# Side-chain replacements in a minibinder for GDP-mannose pyrophosphatase

The target is GDP-mannose pyrophosphatase from Acidobacteriota.

Target sequence: MPEVLASEEVFSGRVIEVAVDTVREGDQTYTREVVRHNGGAGVVAYFDDGTIALVRQYRHPTGRYVTELPAGKIEAGERPEECAARELEEEIGARAGRLELLSEFFTTPGFCAEKLWVYLATELTVTAQSLEDDELVEVVRIPLARALEMVASREIEDAKTIIGILLAAPRLS

Starting binder: GPNLPGIENFSQEEFFDLFEELGIESGEDFLKFLAEVKKETDDQDVLIFVPYTFVEYMQKKLEEENQ

Predicted complex (target, then binder):
């Protein structure tokens, strides 16, 4: 296993930290820019009427609104499953009777250690407490069939959302 | 529904031909087809491959519309 000889933090912000690591691998020594991020969880929320819940968010790095699964950052001491359930309630106002892991993956391992977990949530019930918090993002519900078409047309272009929709489809028919 | 013997061994091109033959034109058409596939196989590689091939099939149709 390569060894980290030194790590110099060059930026520390509200969302990310950036370091330059000096790494030894065998006889070679090299540097790597590392973005540190705690990772997150997303959820395909499938309702009994055959719709899924998506959110539309402005994503400043892209300069656009992006259609995505409800998702959020994993908090200290929180398991990914707990994060998915919490984000489902906070963003969509629903609780799942059943929550299954679809996939876990690194988003950009060439320079960032961010890992995402994506779950399928079924047997949903609406909660009164969470309905008051939905004004932070635009929530849309669309048929799963339409979501698959939006992946094909590239109207959905967020990686975790594409992965979640494609892996959820065979589990739901 | 269609008889799907040997579907575990279909290539992408064979799925494209089947989608064309069956008139798969929408996500709803595809989900009905996927339900039939699930009656024929539990092979997870196939069940993951089929949605990807549908997306690629639809992308090809959209490209043809833009030409």
């Amino acid at each position: 296993m390569p060894e980290v000889l030194a790590s110099e933090e060059v930026f520390s912000g509200r969302v990310i930290e950036v370091a330059v690591d000096t790494v030894r691998e065998g006889d070679q020594t090299y540097t790597r820019e590392v973005v540190r991020h705690n990772g997150g969880a997303g959820v395909v929320a499938y309702f009994d009427d055959g719709t899924i819940a998506l959110v539309r968010q402005y994503r400043h790095p892209t300069g656009r609104y992006v259609t995505e699964l409800p998702a959020g950052k994993i908090e200290a001491g929180e398991r990914p499953e707990e994060c998915a359930a919490r984000e489902l309630e906070e963003e969509i106002g629903a609780r799942a009777g059943r929550l299954e892991l679809l996939s876990e993956f690194f988003t950009t391992p060439g320079f960032c250690a961010e890992k995402l977990w994506v779950y399928l949530a079924t047997e949903l019930t609406v909660t009164a407490q969470s309905l008051e918090d939905d004004e932070l993002v635009e929530v849309v519900r669309i048929p799963l069939a339409r979501a698959l078409e939006m992946v094909a047309s590239r109207e959905i272009e967020d990686a975790k959302t594409i992965i979640g929709i494609l892996l959820a489809a065979p589990r739901l028919s | 529904g269609p008889n799907l013997p040997g579907i575990e061994n279909f290539s992408q091109e064979e799925f494209f031909d089947l989608f064309e033959e069956l008139g798969i034109e929408s996500g709803e058409d595809f989900l009905k087809f996927l339900a039939e596939v699930k009656k024929e196989t539990d092979d997870q590689d196939v069940l993951i491959f089929v949605p990807y091939t549908f997306v690629e099939y639809m992308q090809k149709k959209l490209e043809e519309e833009n030409q």

Every structure here is predicted, and every outcome is inferred from those predictions rather than measured.

1. The P51T/Q59R form of the binder is predicted to grip the target more tightly than the starting design. In helix 3, R59 keeps glutamine's hydrogen bond to the backbone of target A152, adds one to the backbone of V151, and lies against target R154 despite their like charges. T51 lightly contacts more of the hydrophobic surface around target L166. Either replacement may account for the gain. This mutant becomes the reference, the best design so far and the one on which further replacements are made.

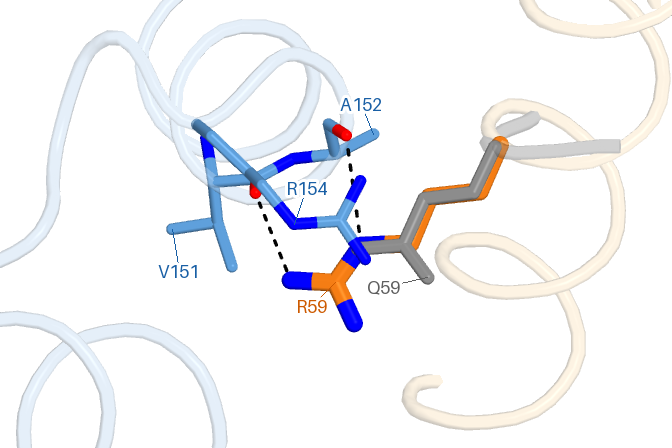
Q59R beside target V151, A152 and R154, with the old side chain gray, the new one orange and target residues blue. Here and below, any dashes link polar atoms that lie close in one sampled model; the text follows the consensus of the predictions, so the two can differ.

2. Carrying L34D, K38R, Q44A and F54Y, the binder is probably far weaker than the reference, which stays. The mutant cannot be placed reliably on the target, so its contacts are unknown. In the reference, L34 of helix 2 grazes target A169 and P170, and a carboxylate may be costly beside these nonpolar residues.

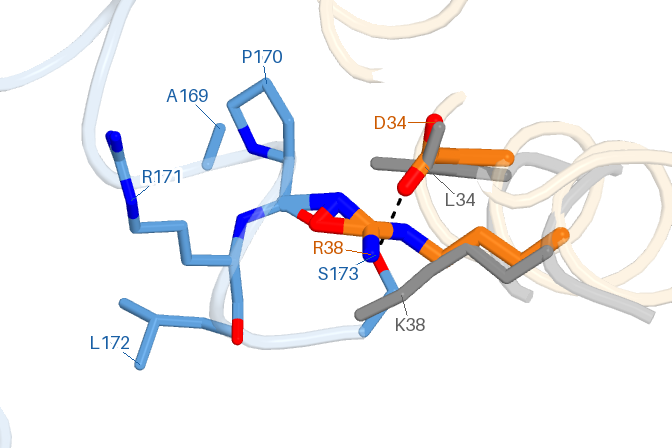
K38R and L34D with target residues A169 to S173.

3. With F30Y, A35P, Q44L and L62E in place, the binder roughly matches the reference in predicted affinity, and is not kept. L44, in helix 3, rests against target R171, which glutamine only brushed. Meanwhile Y30 loosens its contact with target L148, as does E62 with target S153. Gains and losses may cancel.

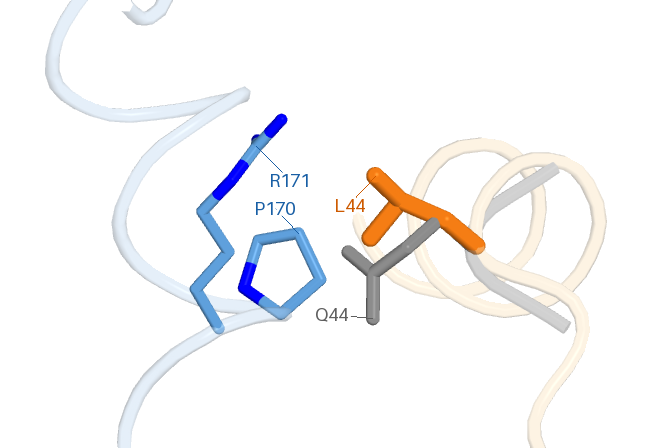
Q44L beside target P170 and R171.

4. Introducing I7V, L18A, E28T and F30Y is expected to leave affinity about the same, and the reference is unchanged. Binder positions 7 and 18 lie away from the target. In helix 2, T28 meets target A145 more lightly than glutamate did, while Y30 preserves the aromatic contact with target L148. Both interface changes appear tolerable.

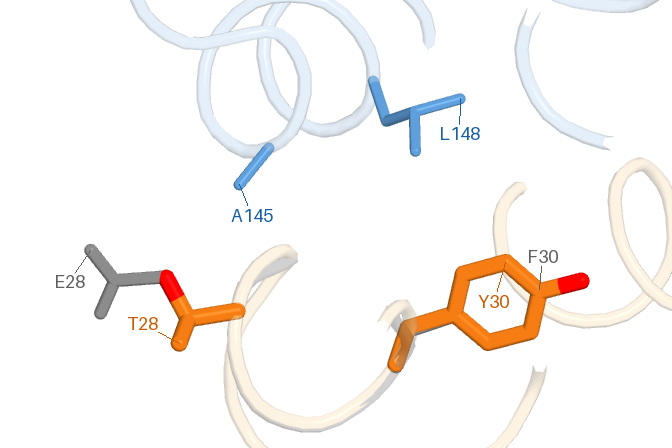
E28T and F30Y beside target A145 and L148.

5. The E28T/Q44M form is predicted to hold the target more tightly and becomes the reference. M44 settles against target P170 and R171, where glutamine made only glancing contact. A flexible, nonpolar side chain suits a proline ring and the aliphatic stem of an arginine. Since E28T brought no evident gain in mutant 4, methionine is the likelier contributor, although it is not tested alone.

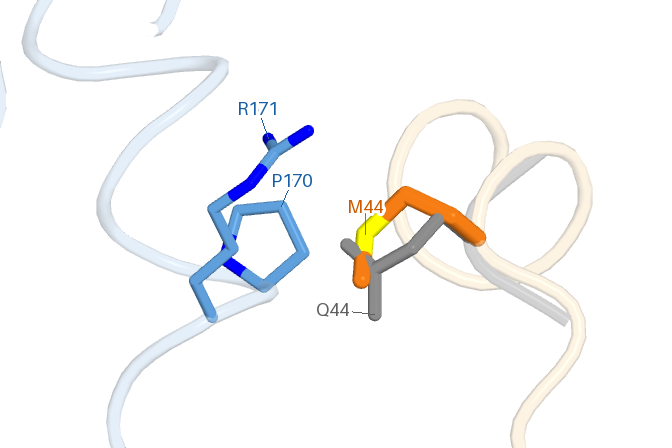
Q44M beside target P170 and R171.

6. Carrying L31F, K38V, R59G and L62K, the binder is probably much weaker, and the reference stands. No dependable binding arrangement emerges. In the reference, L31 of helix 2 nestles against target L144, A145 and L148, where a ring might fit poorly. Valine and glycine also cannot reproduce the side-chain hydrogen bonds that K38 and R59 offer the target backbone. The causes cannot be separated.

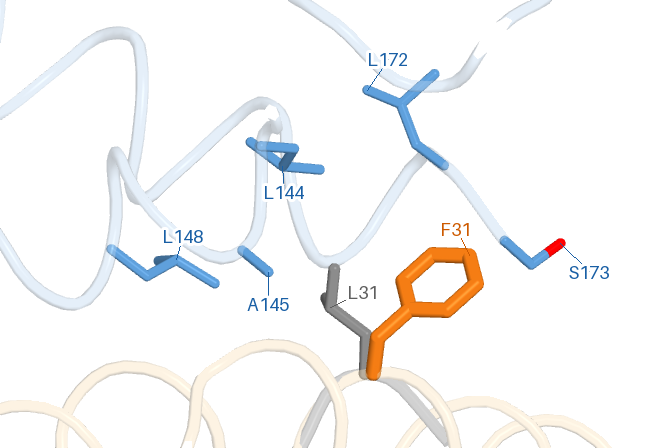
L31F, with the mutant laid onto the earlier design's pose, near target L144, A145, L148, L172 and S173.

7. With S26A, L31K, K38R and E63Y in place, the binder falls far below the reference in predicted affinity and is set aside. K31 leaves the patch formed by target L144, A145 and L148 for S173. R38 hydrogen-bonds to the backbone of target L172 but loses lysine's bond to P170, and binder V55 loses target V151. Giving up a hydrophobic anchor for a charged residue is a plausible cause.

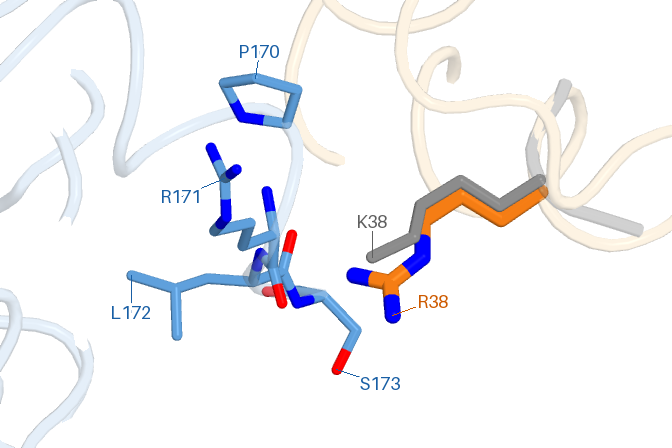
K38R with target P170, R171, L172 and S173.

8. M44Q with T51F is expected to lower affinity sharply, so neither is kept. The model finds no convincing placement for this mutant. M44Q undoes the nonpolar contact gained with target P170 and R171, but earlier references managed with glutamine. This points toward F51, whose ring may be too large for the space threonine occupies against target P170.

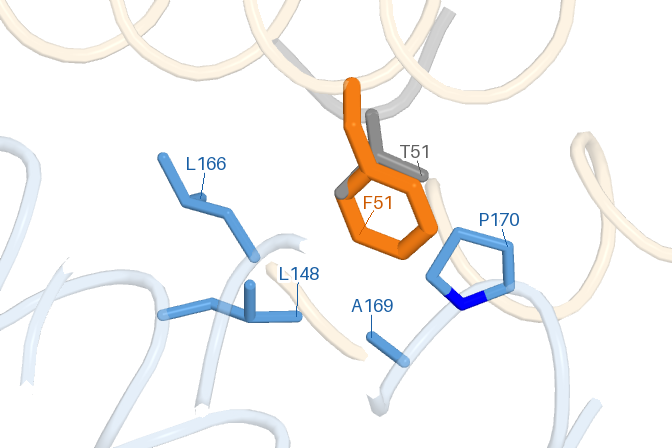
T51F among target L148, L166, A169 and P170.

9. The G27M/T28Q/I48V/E63D form is predicted to grip far less tightly and is dropped. M27 contacts target A145, L148 and E149, but glycine's backbone hydrogen bond to E149 is gone. Binder F30, L31 and V55 lose target L148, L144 and V151, respectively, suggesting that the added side chain pushes helix 2 out of position. V48 retains target L167 and D63 gains a salt bridge to target R154, evidently without compensating.

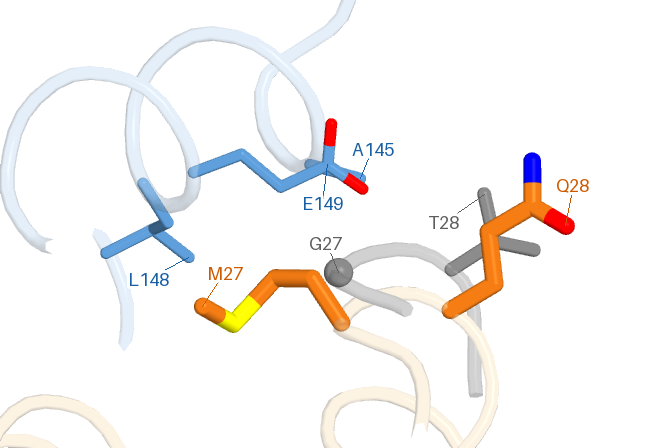
G27M and T28Q beside target A145, L148 and E149.

10. Carrying T28V and L31K, the binder is probably weaker than the reference, which remains. V28 skims target A145 and E149 just as threonine did. K31 again abandons the leucine's hydrophobic patch and only brushes target Y46 and S173. With so little changed at position 28, the loss of L31 is the likelier explanation.

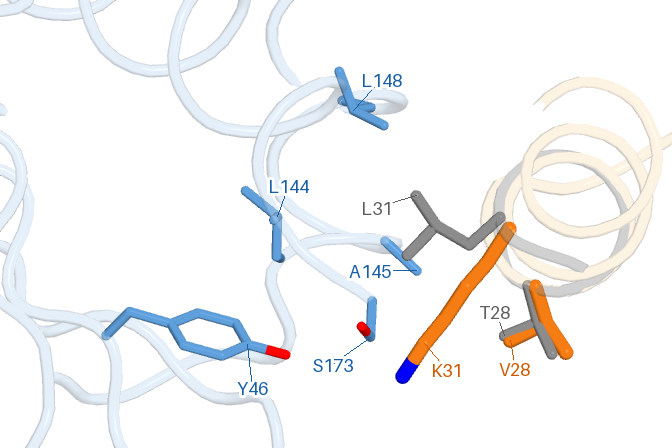
L31K and T28V with target Y46, L144, A145, L148 and S173.

11. With T51E and R59Q in place, the binder is modelled as greatly underperforming the reference and is not adopted. Q59 keeps its bond to target A152 but gives up V151 and R154. E51 brings a carboxylate against nonpolar target L166 and P170, where shedding water is probably costly. Binder F30, M44 and I48 also lose contacts, so the disturbance spreads across the interface.

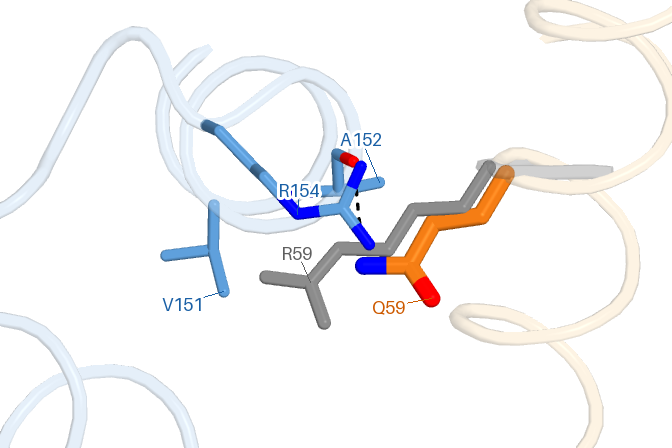
R59Q beside target V151, A152 and R154.

12. The combination S26R, E40A, D42P and M58L is expected to raise affinity, and this mutant becomes the reference. In the loop before helix 2, R26 forms a salt bridge with target E149, which serine merely grazed. L58, in helix 3, fits against target E149 and A152, where methionine made only light contact with A152. Binder positions 40 and 42 have no lasting target contact. The new ion pair and closer fit are plausible contributors, but neither is isolated.

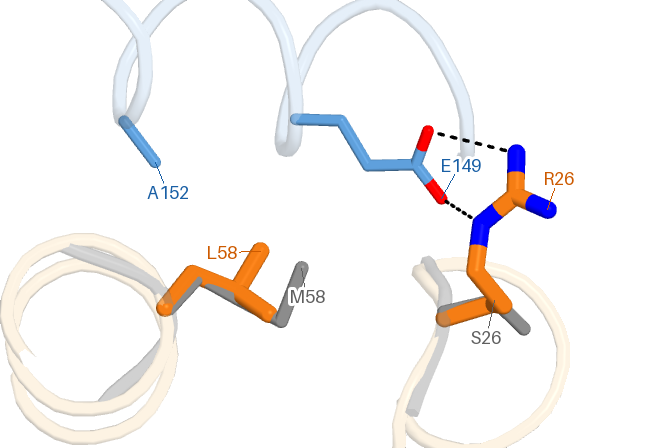
M58L and S26R beside target E149 and A152.

13. The T28V/F30L/L31P/V55A form is predicted to bind much less tightly, leaving the reference in place. Its position on the target is uncertain. Proline may distort helix 2 while removing the leucine anchor. The smaller L30 and A55 would also cover less of target L148, V151 and A152 than phenylalanine and valine do.

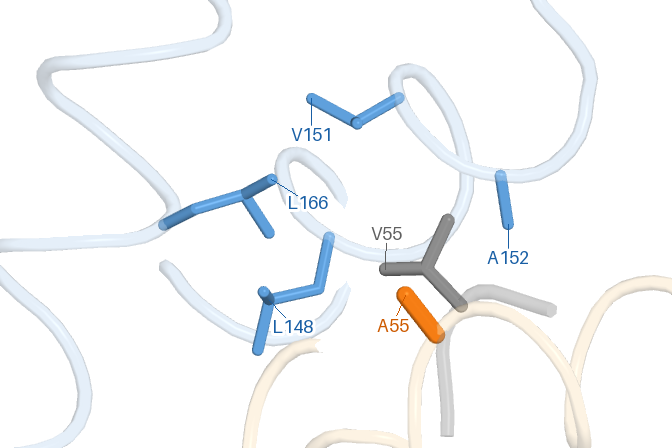
V55A near target L148, V151, A152 and L166.

14. Carrying M44G and L58E, the binder is probably far weaker, and both replacements are discarded. G44 has no side chain to cover target P170 and R171. E58 retains only a slight touch on target A152 and loses E149, whose like charge may repel it. New contacts from binder L34 and K38 do not appear to offset the loss of nonpolar surface at both ends of helix 3.

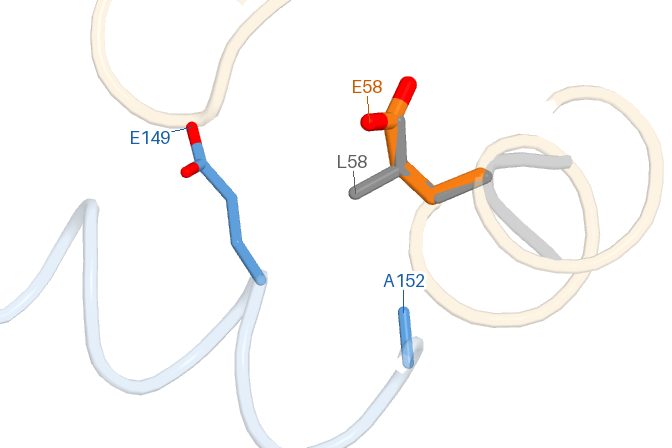
L58E beside target E149 and A152.

15. With L34R, A35M, M44W and L62F in place, the binder lags far behind the reference in predicted affinity and is not retained. No trustworthy complex is obtained. Every replacement enlarges a side chain, and binder positions 34, 35 and 44 all face the target stretch from A169 to S173. Crowding there is a reasonable but unconfirmed explanation.

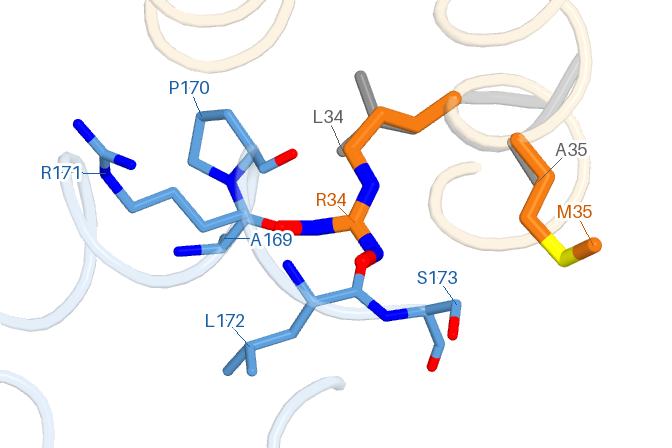
L34R and A35M with target residues A169 to S173.

16. R26L with L58Y is expected to reduce affinity greatly, and the reference holds. L26 cannot form arginine's salt bridge and only skims target E149. Y58 contacts target E149 and A152, as leucine did. The lost ion pair is the visible difference, but earlier references lacked it too, so the contacts do not fully explain the size of the drop.

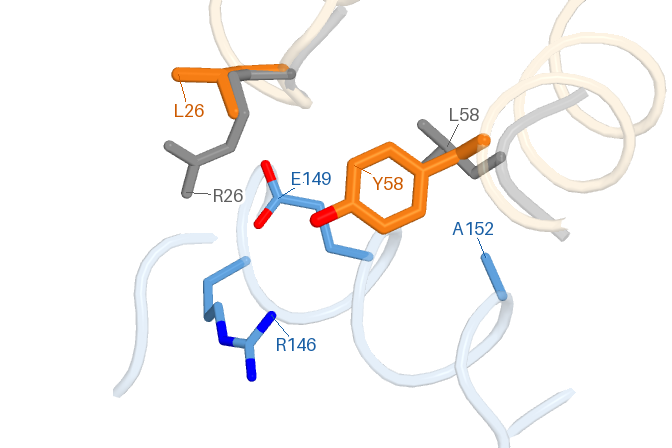
L58Y and R26L near target R146, E149 and A152.

17. The L31A/L34M form is predicted to grip less tightly and is passed over. A31 no longer reaches target L144, A145 or L148, and M34 loses leucine's light contact with target A169 and P170. Considered with the lysine mutants, this suggests that position 31 needs enough nonpolar bulk to fill its patch, and that avoiding charge is insufficient.

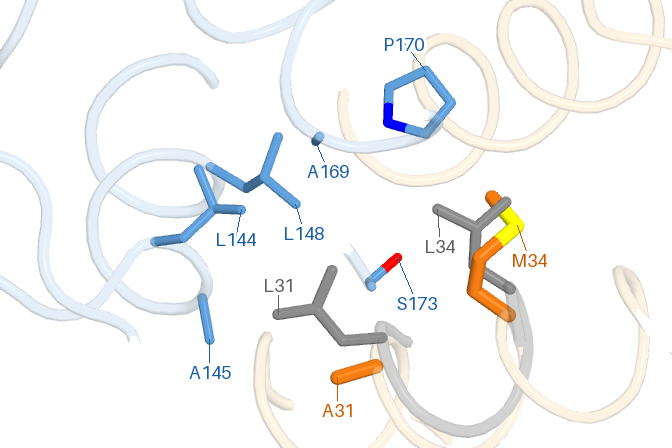
L31A and L34M with target L144, A145, L148, A169, P170 and S173.

18. Carrying L34V and M44F, the binder is probably much weaker than the reference, which is retained. F44 meets target P170 and R171 as methionine did. V34 trades target A169 and P170 for a faint contact with S173, and the distant binder V55 loses target V151. A rigid ring or a shorter side chain may shift the binder, though these modest contact changes leave the large loss partly unexplained.

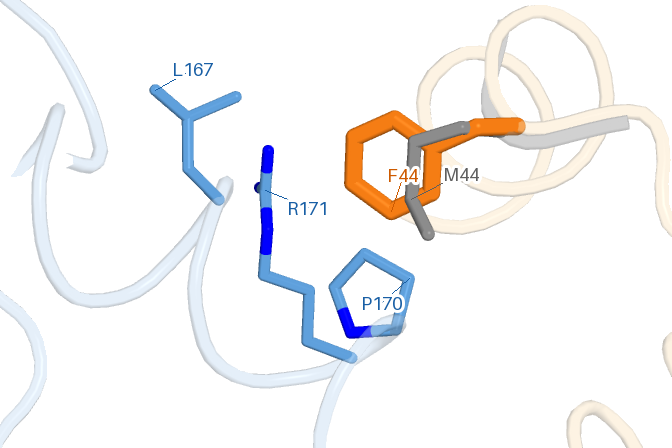
M44F beside target L167, P170 and R171.

19. With L31S, L34Y, Y52H and V55F in place, the binder is computed to underperform the reference badly and is not kept. It cannot be positioned with any certainty. Serine removes the hydrophobic bulk at position 31, while phenylalanine may overfill the space V55 occupies against target V151 and A152. Y52 only grazed target L166, and the effects of replacing it and L34 cannot be separated from the rest.

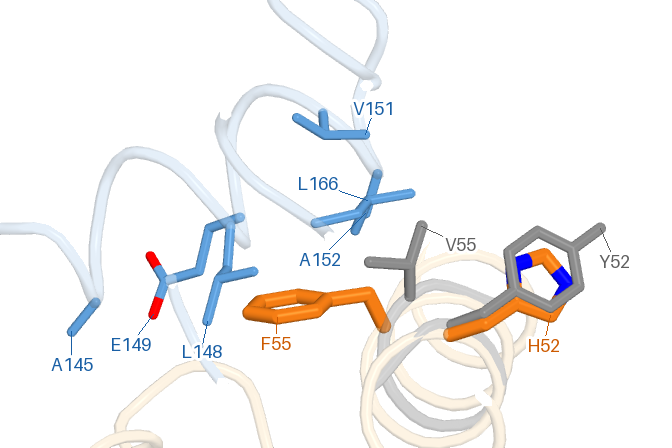
V55F and Y52H, with the mutant laid onto the earlier design's pose, near target A145, L148, E149, V151, A152 and L166.

The best design overall is mutant 12, which carries S26R, E28T, E40A, D42P, Q44M, P51T, M58L and Q59R. Its interface is modelled with confidence, and its predicted binding is far stronger than that of the starting design.

Final binder: GPNLPGIENFSQEEFFDLFEELGIERGTDFLKFLAEVKKATPDMDVLIFVTYTFVEYLRKKLEEENQ

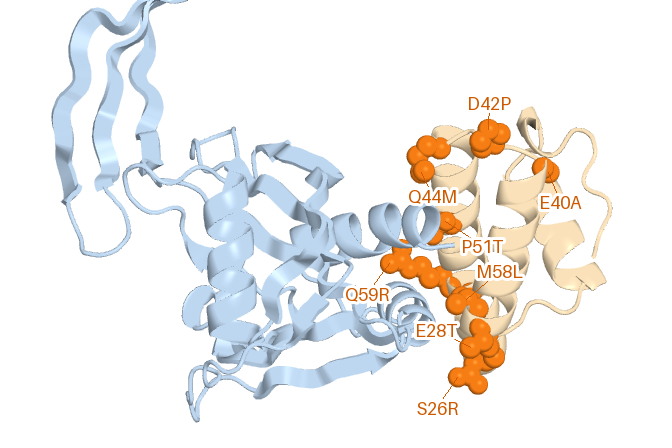
The final complex, with the target pale blue, the binder pale orange and side chains that differ from the start as orange spheres.

The predictions favor a binder that covers the target's helical surface with closely fitted, mostly nonpolar side chains. Binder L31 fills the patch at target L144, A145 and L148, helped by an aromatic residue at position 30 and by glycine at 27, whose backbone bonds to target E149. Along helix 3, the favored pairings are flexible M44 with target P170 and R171, I48 with L167, small T51 with L166, V55 with V151 and A152, L58 with E149 and A152, and L62 with S153. At the edges, the models favor R26 for a salt bridge to target E149 and R59 for hydrogen bonds to the backbone of target V151 and A152.

Because the replacements are tested in groups, what to avoid is also an inference. The predictions disfavor charged or small residues at binder position 31, a large side chain at 27, acidic or aromatic residues at 51 and 58, and glycine or large rings at 44. Every mutant that replaces L34 or V55 also has lower predicted affinity, so both are best left as they are.